Changing a minibinder against a PEGA domain-containing protein

The target was a PEGA domain-containing protein from a Gemmatimonadota bacterium, and the sequence used may be only one domain of it.

Target sequence: MLGGPSRVASRAGGARSDSASGPSRPAIRSGAPAPRRAGPPAGRLRLLTTPPDAEIVIDSRRVGVGSAFDLGIVPGPRHLEVRARGYETFDTTVVIEPGSTLSLGRVTLRSRGSR

Starting design, a minibinder of 65 residues in three helices: QISEEELKEMEEFMEELFEVYKEEMKKSGFSSERIKRLKRENLKGFPKFEKEAEKKFEKLFKKIA

Predicted complex (target, then binder):
């Protein structure tokens, strides 16, 4: 009976399957699926920054600078930062929908010190 | 393949991006080094349209220079 430690993992029963089950069960309702496309389609992000040197950061990963026209992002809630030296950081949560483009327009940073 | 609609959207986006560049140039100017860096970094935001965006960047920067 080797049981002791192996039972510890079973009591945390929720988060793992819940996060995986959001978009899909294996596509049983697709009428004419394209089998070459596995998994849910990425969302896309579209925005411009002012200043044009600002870093665009998603979930602590730098994904671009100055612009994103069709940048692919994993669907779901994402932490967006836009930051530049000398400017206040823009910081928000956005929800990325699969197969859709989220357009934020112009993200204008406010200069620190305002002078 | 890039659709005509997608290409039009990309071009309109690039025109607005260019207005941002003009505003920034008036405020602080652009060195040739900064221009090269900005082009390189902003192209990363166009992964599907990289060739088309690069051509547009070259055209627009010629008009500014």

The site on the target combined strands, which presented L48 and F69 alongside the charged R44, R46, D70 and R106, with a loop bearing P51, P52 and D53. The binder's first helix ran from target F69 to target P52, its second from target D53 back to F69 and D70, and a short loop led into the third. Every structure and outcome described here was computed, and none was measured. Each trial was compared with the best design up to that point, called the working design. Changes are always numbered on the binder.

Trial 1 made K48E, and predicted binding was about the same. In the loop before the third helix, binder K48 had made a backbone hydrogen bond to target D70. The glutamate formed a salt bridge with target R44 instead, while nearby binder N42 and G45 each lost a hydrogen bond. Gains and losses may have cancelled, and the change was not kept.

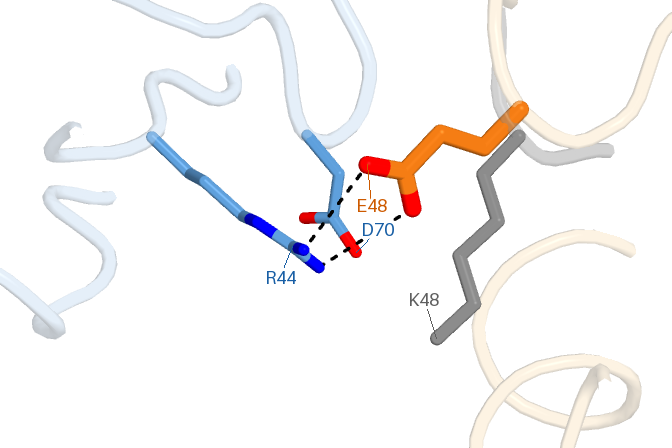
K48E is shown with target R44 and D70, with the old side chain gray, the new one orange and the target's residues blue. Each close-up shows one of several predicted models, with close polar atoms joined by dashes; only those that persist from model to model count as bonds in the text.

Trial 2 combined E41I/F46I/P47Y, and predicted binding was far weaker. Binder E41 had rested on target V65, binder F46 on target F69, and binder P47 on target D70 and L71. The variant could not be placed reliably, so its contacts were unknown. Removing the aromatic ring beside target F69 was one plausible cause among the three changes.

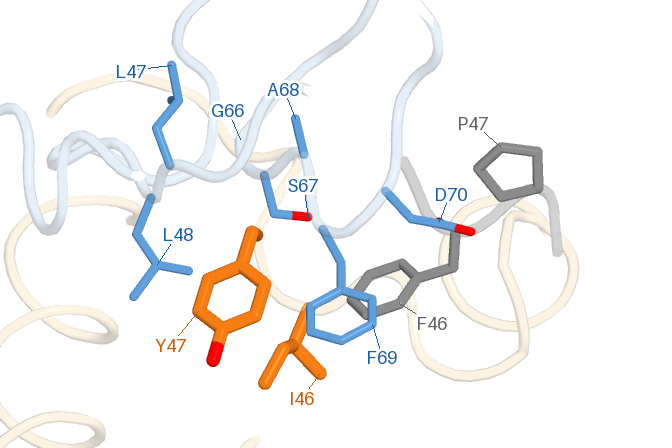
P47Y and F46I are overlaid on the working design's pose, near target S67, A68, F69 and D70.

In trial 3, M10F/G45S/L60M left predicted affinity essentially unchanged. Binder F10 lay against target F69, as the methionine had. At the end of the second helix, binder S45 hydrogen-bonded to the backbone of target S67, replacing the glycine's backbone bonds to target F69 and D70. Binder position 60 had no lasting contact either way. The set seemed tolerated but was not adopted.

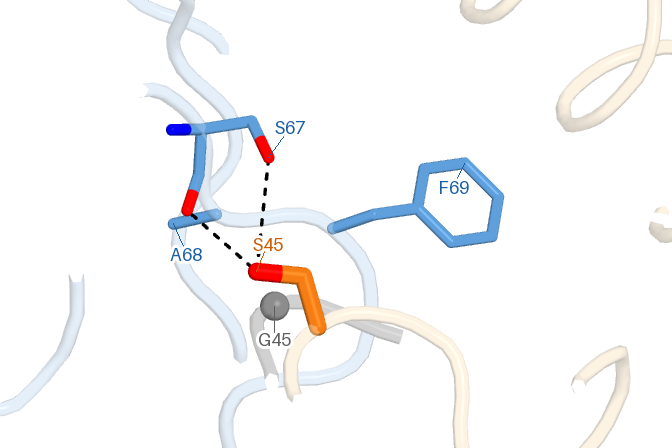
G45S is shown with target S67, A68 and F69.

Trial 4 introduced E16V/R34M, which was expected to hurt badly. Binder E16 had lain against target L48, and binder R34 had formed a salt bridge with target D53. No dependable model of the complex emerged. Methionine cannot pair with an acid and valine suits helices poorly, so either change could have contributed.

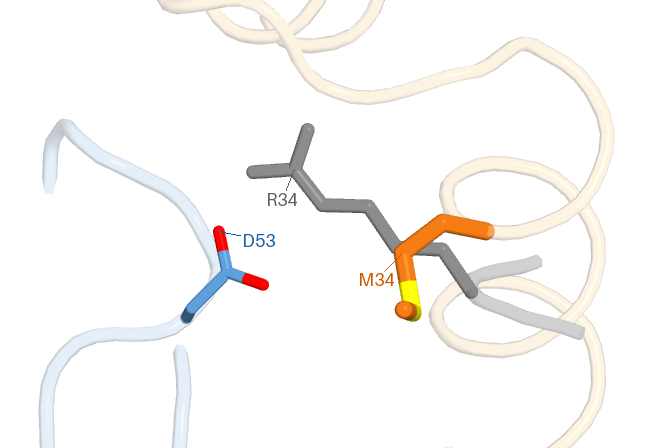
R34M is overlaid on the working design's pose, beside target D53.

With V20Q/F30P in trial 5, predicted affinity was lower. In the first helix, binder V20 had packed against target T50, P52 and R106. Glutamine added hydrogen bonds to target T50 and the backbone of target T49, but binder E23 lost its salt bridge to target R106. The proline at binder position 30 also gave up a faint contact with target P52. The new hydrogen bonds apparently did not make up for these losses.

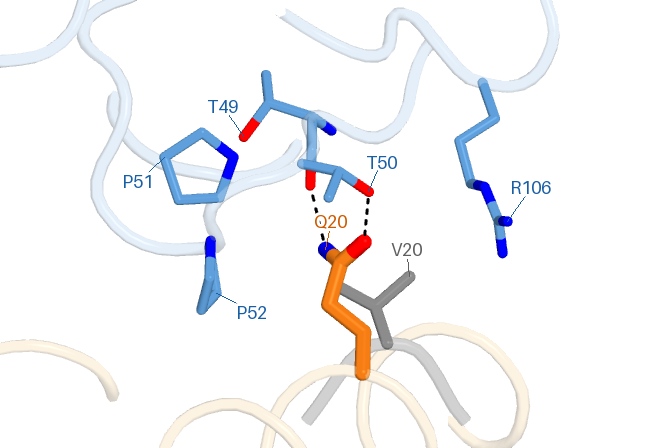
V20Q is shown with target T49, T50, P51, P52 and R106.

Trial 6 tested R34H alone, and predicted binding was weaker. The arginine's salt bridge to target D53 gave way to a glancing contact, and binder G45 and P47 lost contacts with target D70. Histidine is shorter and mostly uncharged, which suggested that this position on the second helix needed reach and a positive charge.

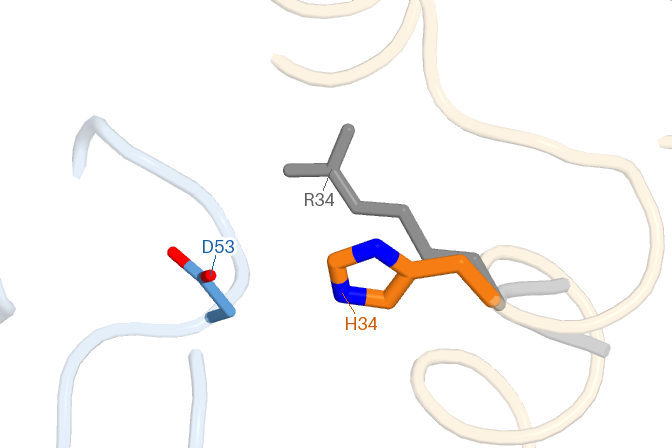
R34H is shown with target D53.

Trial 7 made M10E/E41H/F46D, and predicted affinity fell steeply. Binder M10 and F46 had both packed against target F69, and binder E41 against target V65. The variant's position on the target was too uncertain to yield contacts. Two acids around a phenyl ring would be costly to bury, a likely explanation, although the histidine's part could not be separated out.

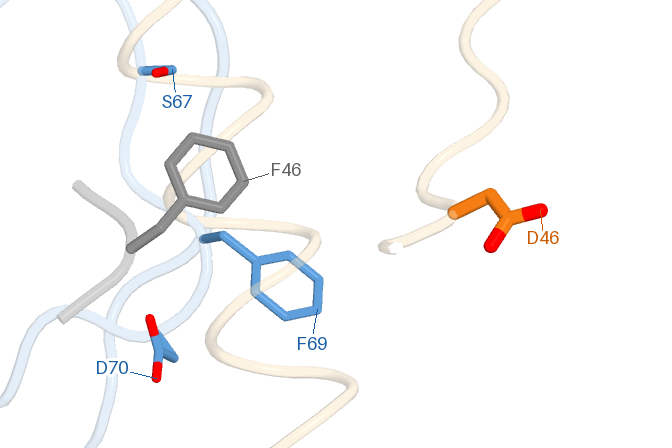
F46D is overlaid on the working design's pose, near target S67, F69 and D70.

In trial 8, P47G gave stronger predicted binding. The binder's loop proline had lain against target D70 and L71, whereas glycine only grazed D70, and the first helix lost a little packing too. The contacts therefore did not explain the gain. Glycine allows backbone angles that proline forbids, and may have let the loop settle more comfortably. This variant became the working design.

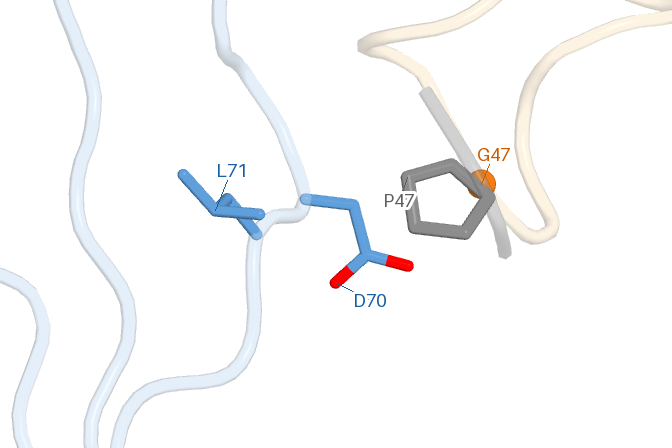
P47G is shown with target D70 and L71.

Trial 9 paired R34L/E41D, and predicted binding was much weaker. No trustworthy arrangement of the two proteins was found. Leucine could not supply binder R34's salt bridge to target D53, and aspartate shortened the side chain that had reached target V65. The result fitted the earlier replacements of the arginine without isolating its role.

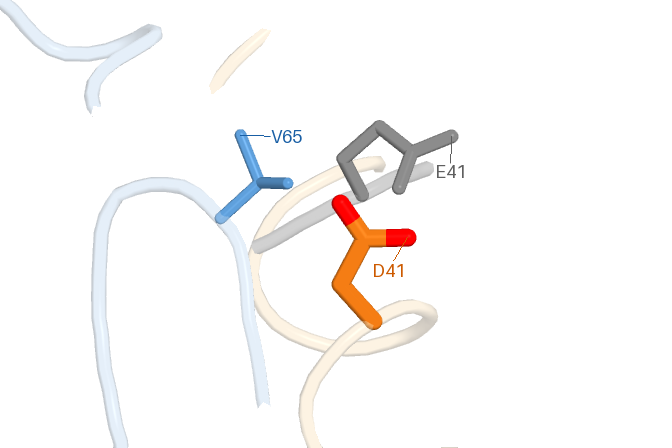
E41D is shown with target V65.

Trial 10 brought in F18M/S28R/K48R, and predicted affinity was much higher. In the loop after the first helix, binder S28 had made no lasting contact, but the arginine hydrogen-bonded to target Y87. Binder R48 kept the backbone bond to target D70 and added a salt bridge to it, despite lying near the like-charged target R44. Binder position 18 stayed off the interface. The new polar contacts offered a plausible explanation, though no single change could be credited. All three were carried forward.

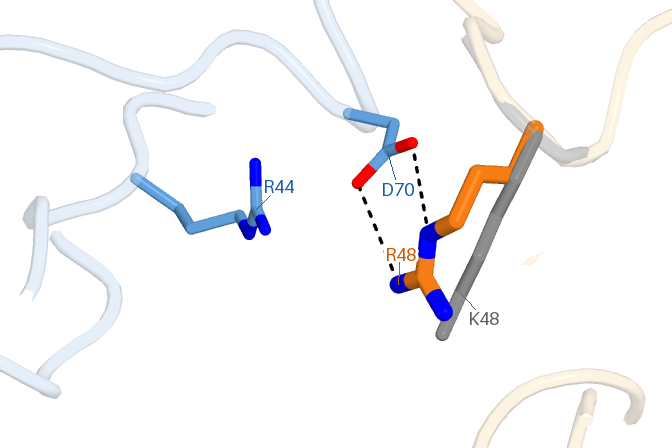
K48R is shown with target R44 and D70.

For E6D/E16M/L17Y in trial 11, predicted binding was far weaker. Binder E16 by now formed a salt bridge with target R106, which methionine gave up. Binder L17 had packed on target L48, and the tyrosine spread onto target P52, G66 and S67 as well, while binder L38 and N42 lost contacts with target P52. The larger ring may have crowded its neighbours. Binder position 6 only brushed target F69 in either form.

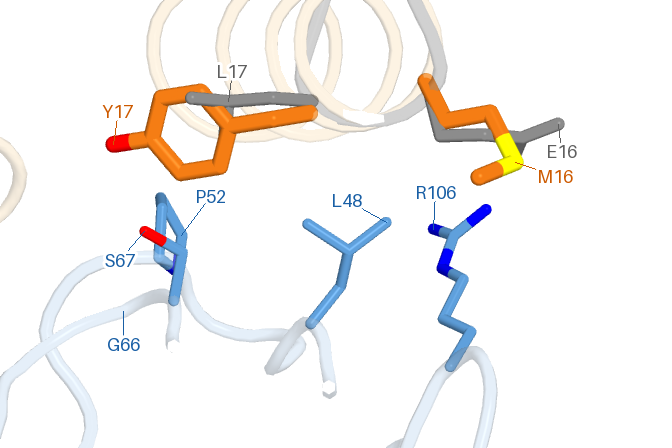
L17Y and E16M are shown with target L48, P52, G66, S67 and R106.

Trial 12 tried V20W/G45F/G47R, a set expected to hurt greatly. Binder W20 scarcely reached target P52, where valine had packed on both P52 and R106. Binder F45 lost the glycine's backbone hydrogen bonds to target F69 and D70, and binder R47 found no steady partner. All three changes added bulk, which probably kept the binder from seating closely.

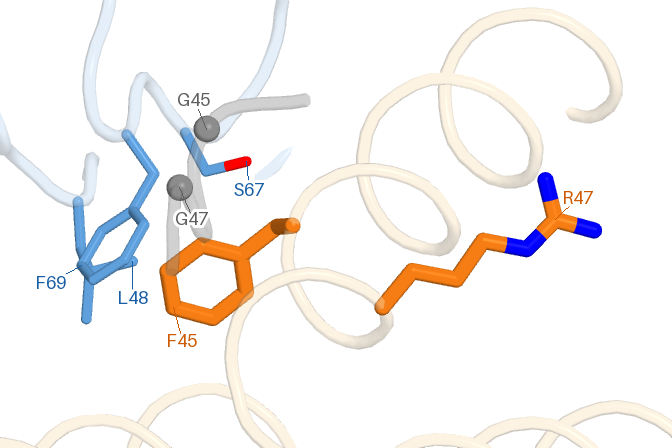
G45F and G47R are shown with target L48, S67 and F69, with the previous binder superimposed on the variant's pose.

Trial 13 made K26E/N42H, and predicted affinity dropped sharply. Binder N42, in the second helix, had hydrogen-bonded to the backbone of target P52 and V65. Histidine kept the bond to P52, lost the one to V65, and added contacts with target G66 and S67. Binder position 26 stayed clear of the target. The small amide may have fitted better than a ring, but the contacts did not account for so large a fall.

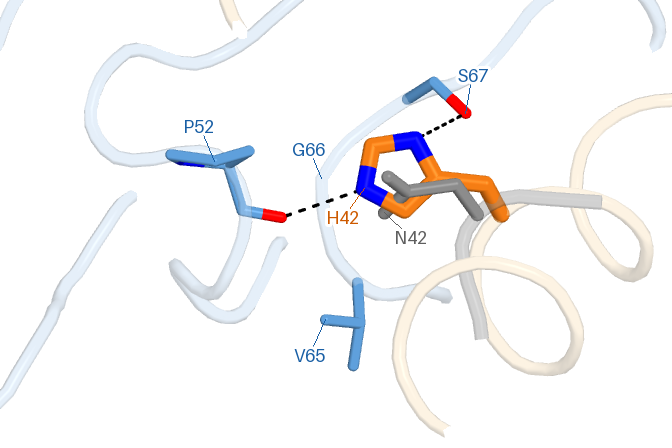
N42H is shown with target P52, V65, G66 and S67.

In trial 14, M10V/F13L gave much weaker predicted binding. Binder F13 had reached from the first helix across target L47, L48, S67, A68 and F69, while leucine met only F69. Binder V10 still touched target F69, as the methionine had. The shrunken footprint at position 13 was the likelier cause, since a broad ring can cover a strand surface that leucine cannot span.

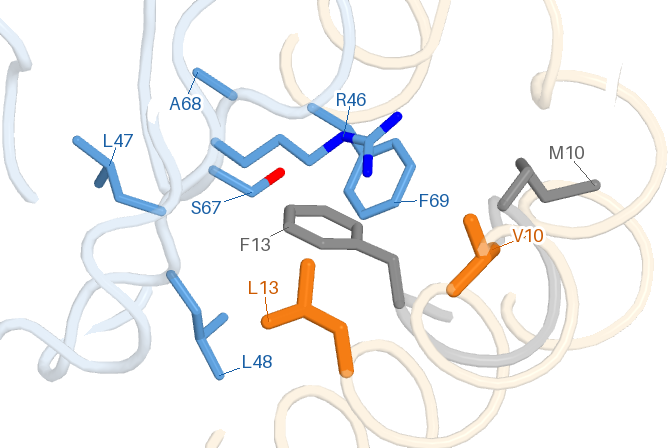
F13L and M10V are shown with target R46, L47, L48, S67, A68 and F69.

Trial 15 combined E23R/F46H, and predicted affinity was far lower. Binder E23 had formed a salt bridge with target R106, and the arginine put a like charge there instead. Binder H46 still lay against target F69, but with a smaller, more polar ring than phenylalanine. Charge repulsion and poorer hydrophobic packing could both have contributed.

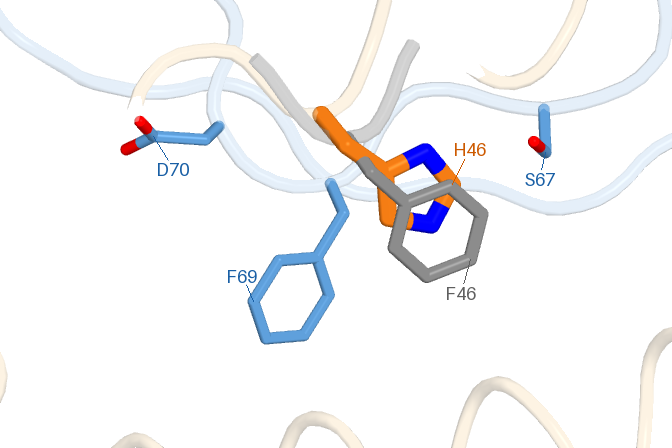
F46H is shown with target S67, F69 and D70.

Trial 16 introduced I2F/E24S, and predicted binding was stronger. Binder E24 had touched target P51 and P52, and serine touched only P52. However, binder R28 gained packing on target T50, and binder F30 on target P51 and D53. A small, neutral side chain may have let that binder loop move closer. Binder position 2 made no lasting contact, though an indirect effect remained possible. Both changes entered the working design.

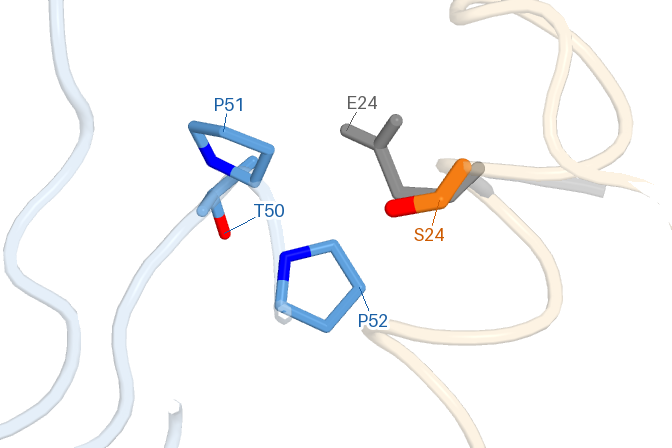
E24S is shown with target T50, P51 and P52.

With E16Y/E19D in trial 17, predicted affinity hardly moved. Binder Y16 gave up the glutamate's salt bridge to target R106 and only skimmed target L48, while binder position 19 stayed at the fringe of target R106. That bridge thus appeared dispensable, perhaps because binder E23 also paired with the arginine. The working design stayed as it was.

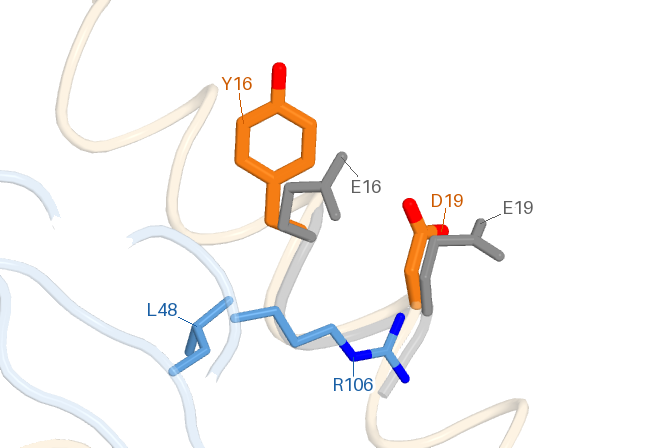
E16Y and E19D are shown with target L48 and R106.

Trial 18 reversed a charge with R28E, and predicted binding was about as strong as before. The glutamate lost the arginine's packing on target T50 and P51 but still hydrogen-bonded to target Y87. A long polar side chain of either charge seemed to serve here, and the arginine was retained.

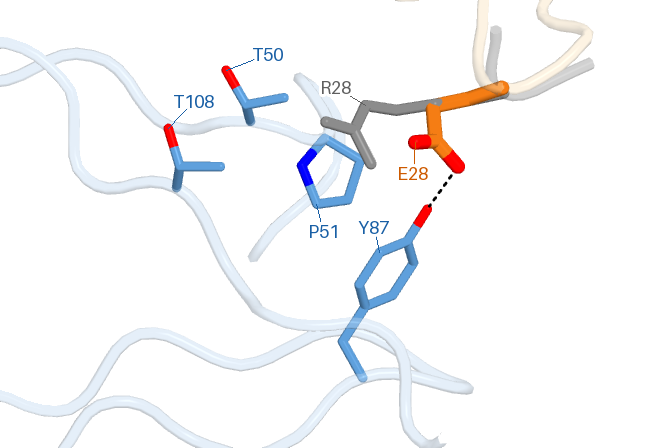
R28E is shown with target T50, P51, Y87 and T108.

Trial 19 made Y21L, which was expected to hurt. Both side chains packed against target P52 from the first helix, but with leucine, binder R28 lost its contact with target T50, binder F30 with target P51, and binder E16 with target R106. Aromatic rings stack well on proline, and the tyrosine may also have supported the adjoining binder loop. The change was dropped.

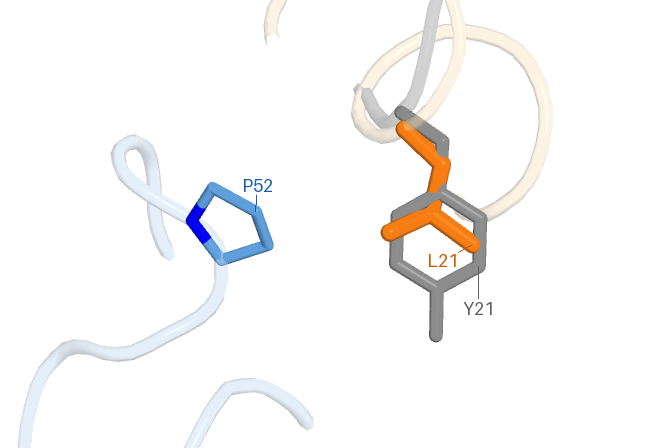
Y21L is shown with target P52.

The best design overall came from trial 16 and carried I2F/F18M/E24S/S28R/P47G/K48R. Its predicted binding was far stronger than that of the starting design, and its interface was modelled with confidence.

Final design: QFSEEELKEMEEFMEELMEVYKESMKKRGFSSERIKRLKRENLKGFGRFEKEAEKKFEKLFKKIA

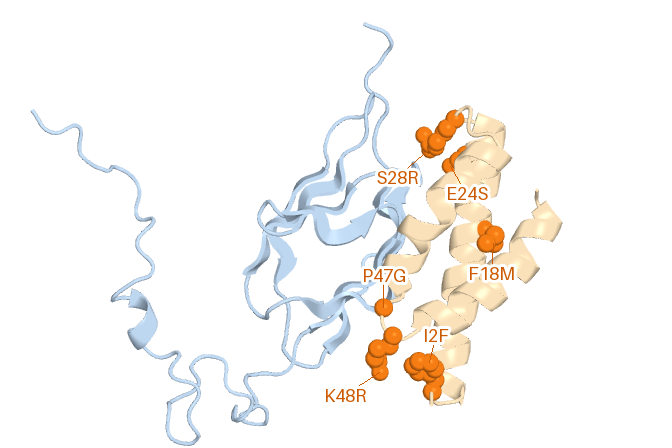
The whole final complex is shown with the target pale blue, the binder pale orange and the side chains that differ from the start as orange spheres.

The predictions favored a binder that covered two hydrophobic patches. Around target L48 and F69, they favored aromatic rings at binder positions 13 and 46, leucine at 17, and methionine or phenylalanine at 10. Around target P52, they favored tyrosine at binder position 21 and a compact valine at 20, with binder F30 and L38 completing the packing and a small serine at 24.

At the edges, the favored polar pairs were binder R34 with target D53, binder E23 with target R106, binder R48 with target D70, and binder N42 with the target's backbone. Binder position 28 took a long hydrogen-bonding side chain of either charge toward target Y87. Near the target's strand, the predictions favored glycine at binder position 47 and glycine or serine at 45.

The features to avoid, by these predictions, were polar residues against target F69, smaller replacements for the aromatic rings, added bulk at binder positions 17, 20, 45 and 47, a positive charge facing target R106, and loss of the arginine facing target D53. Single changes supported the preferences at binder positions 21, 28, 34 and 47, while most of the others were inferred from changes made together and were less certain.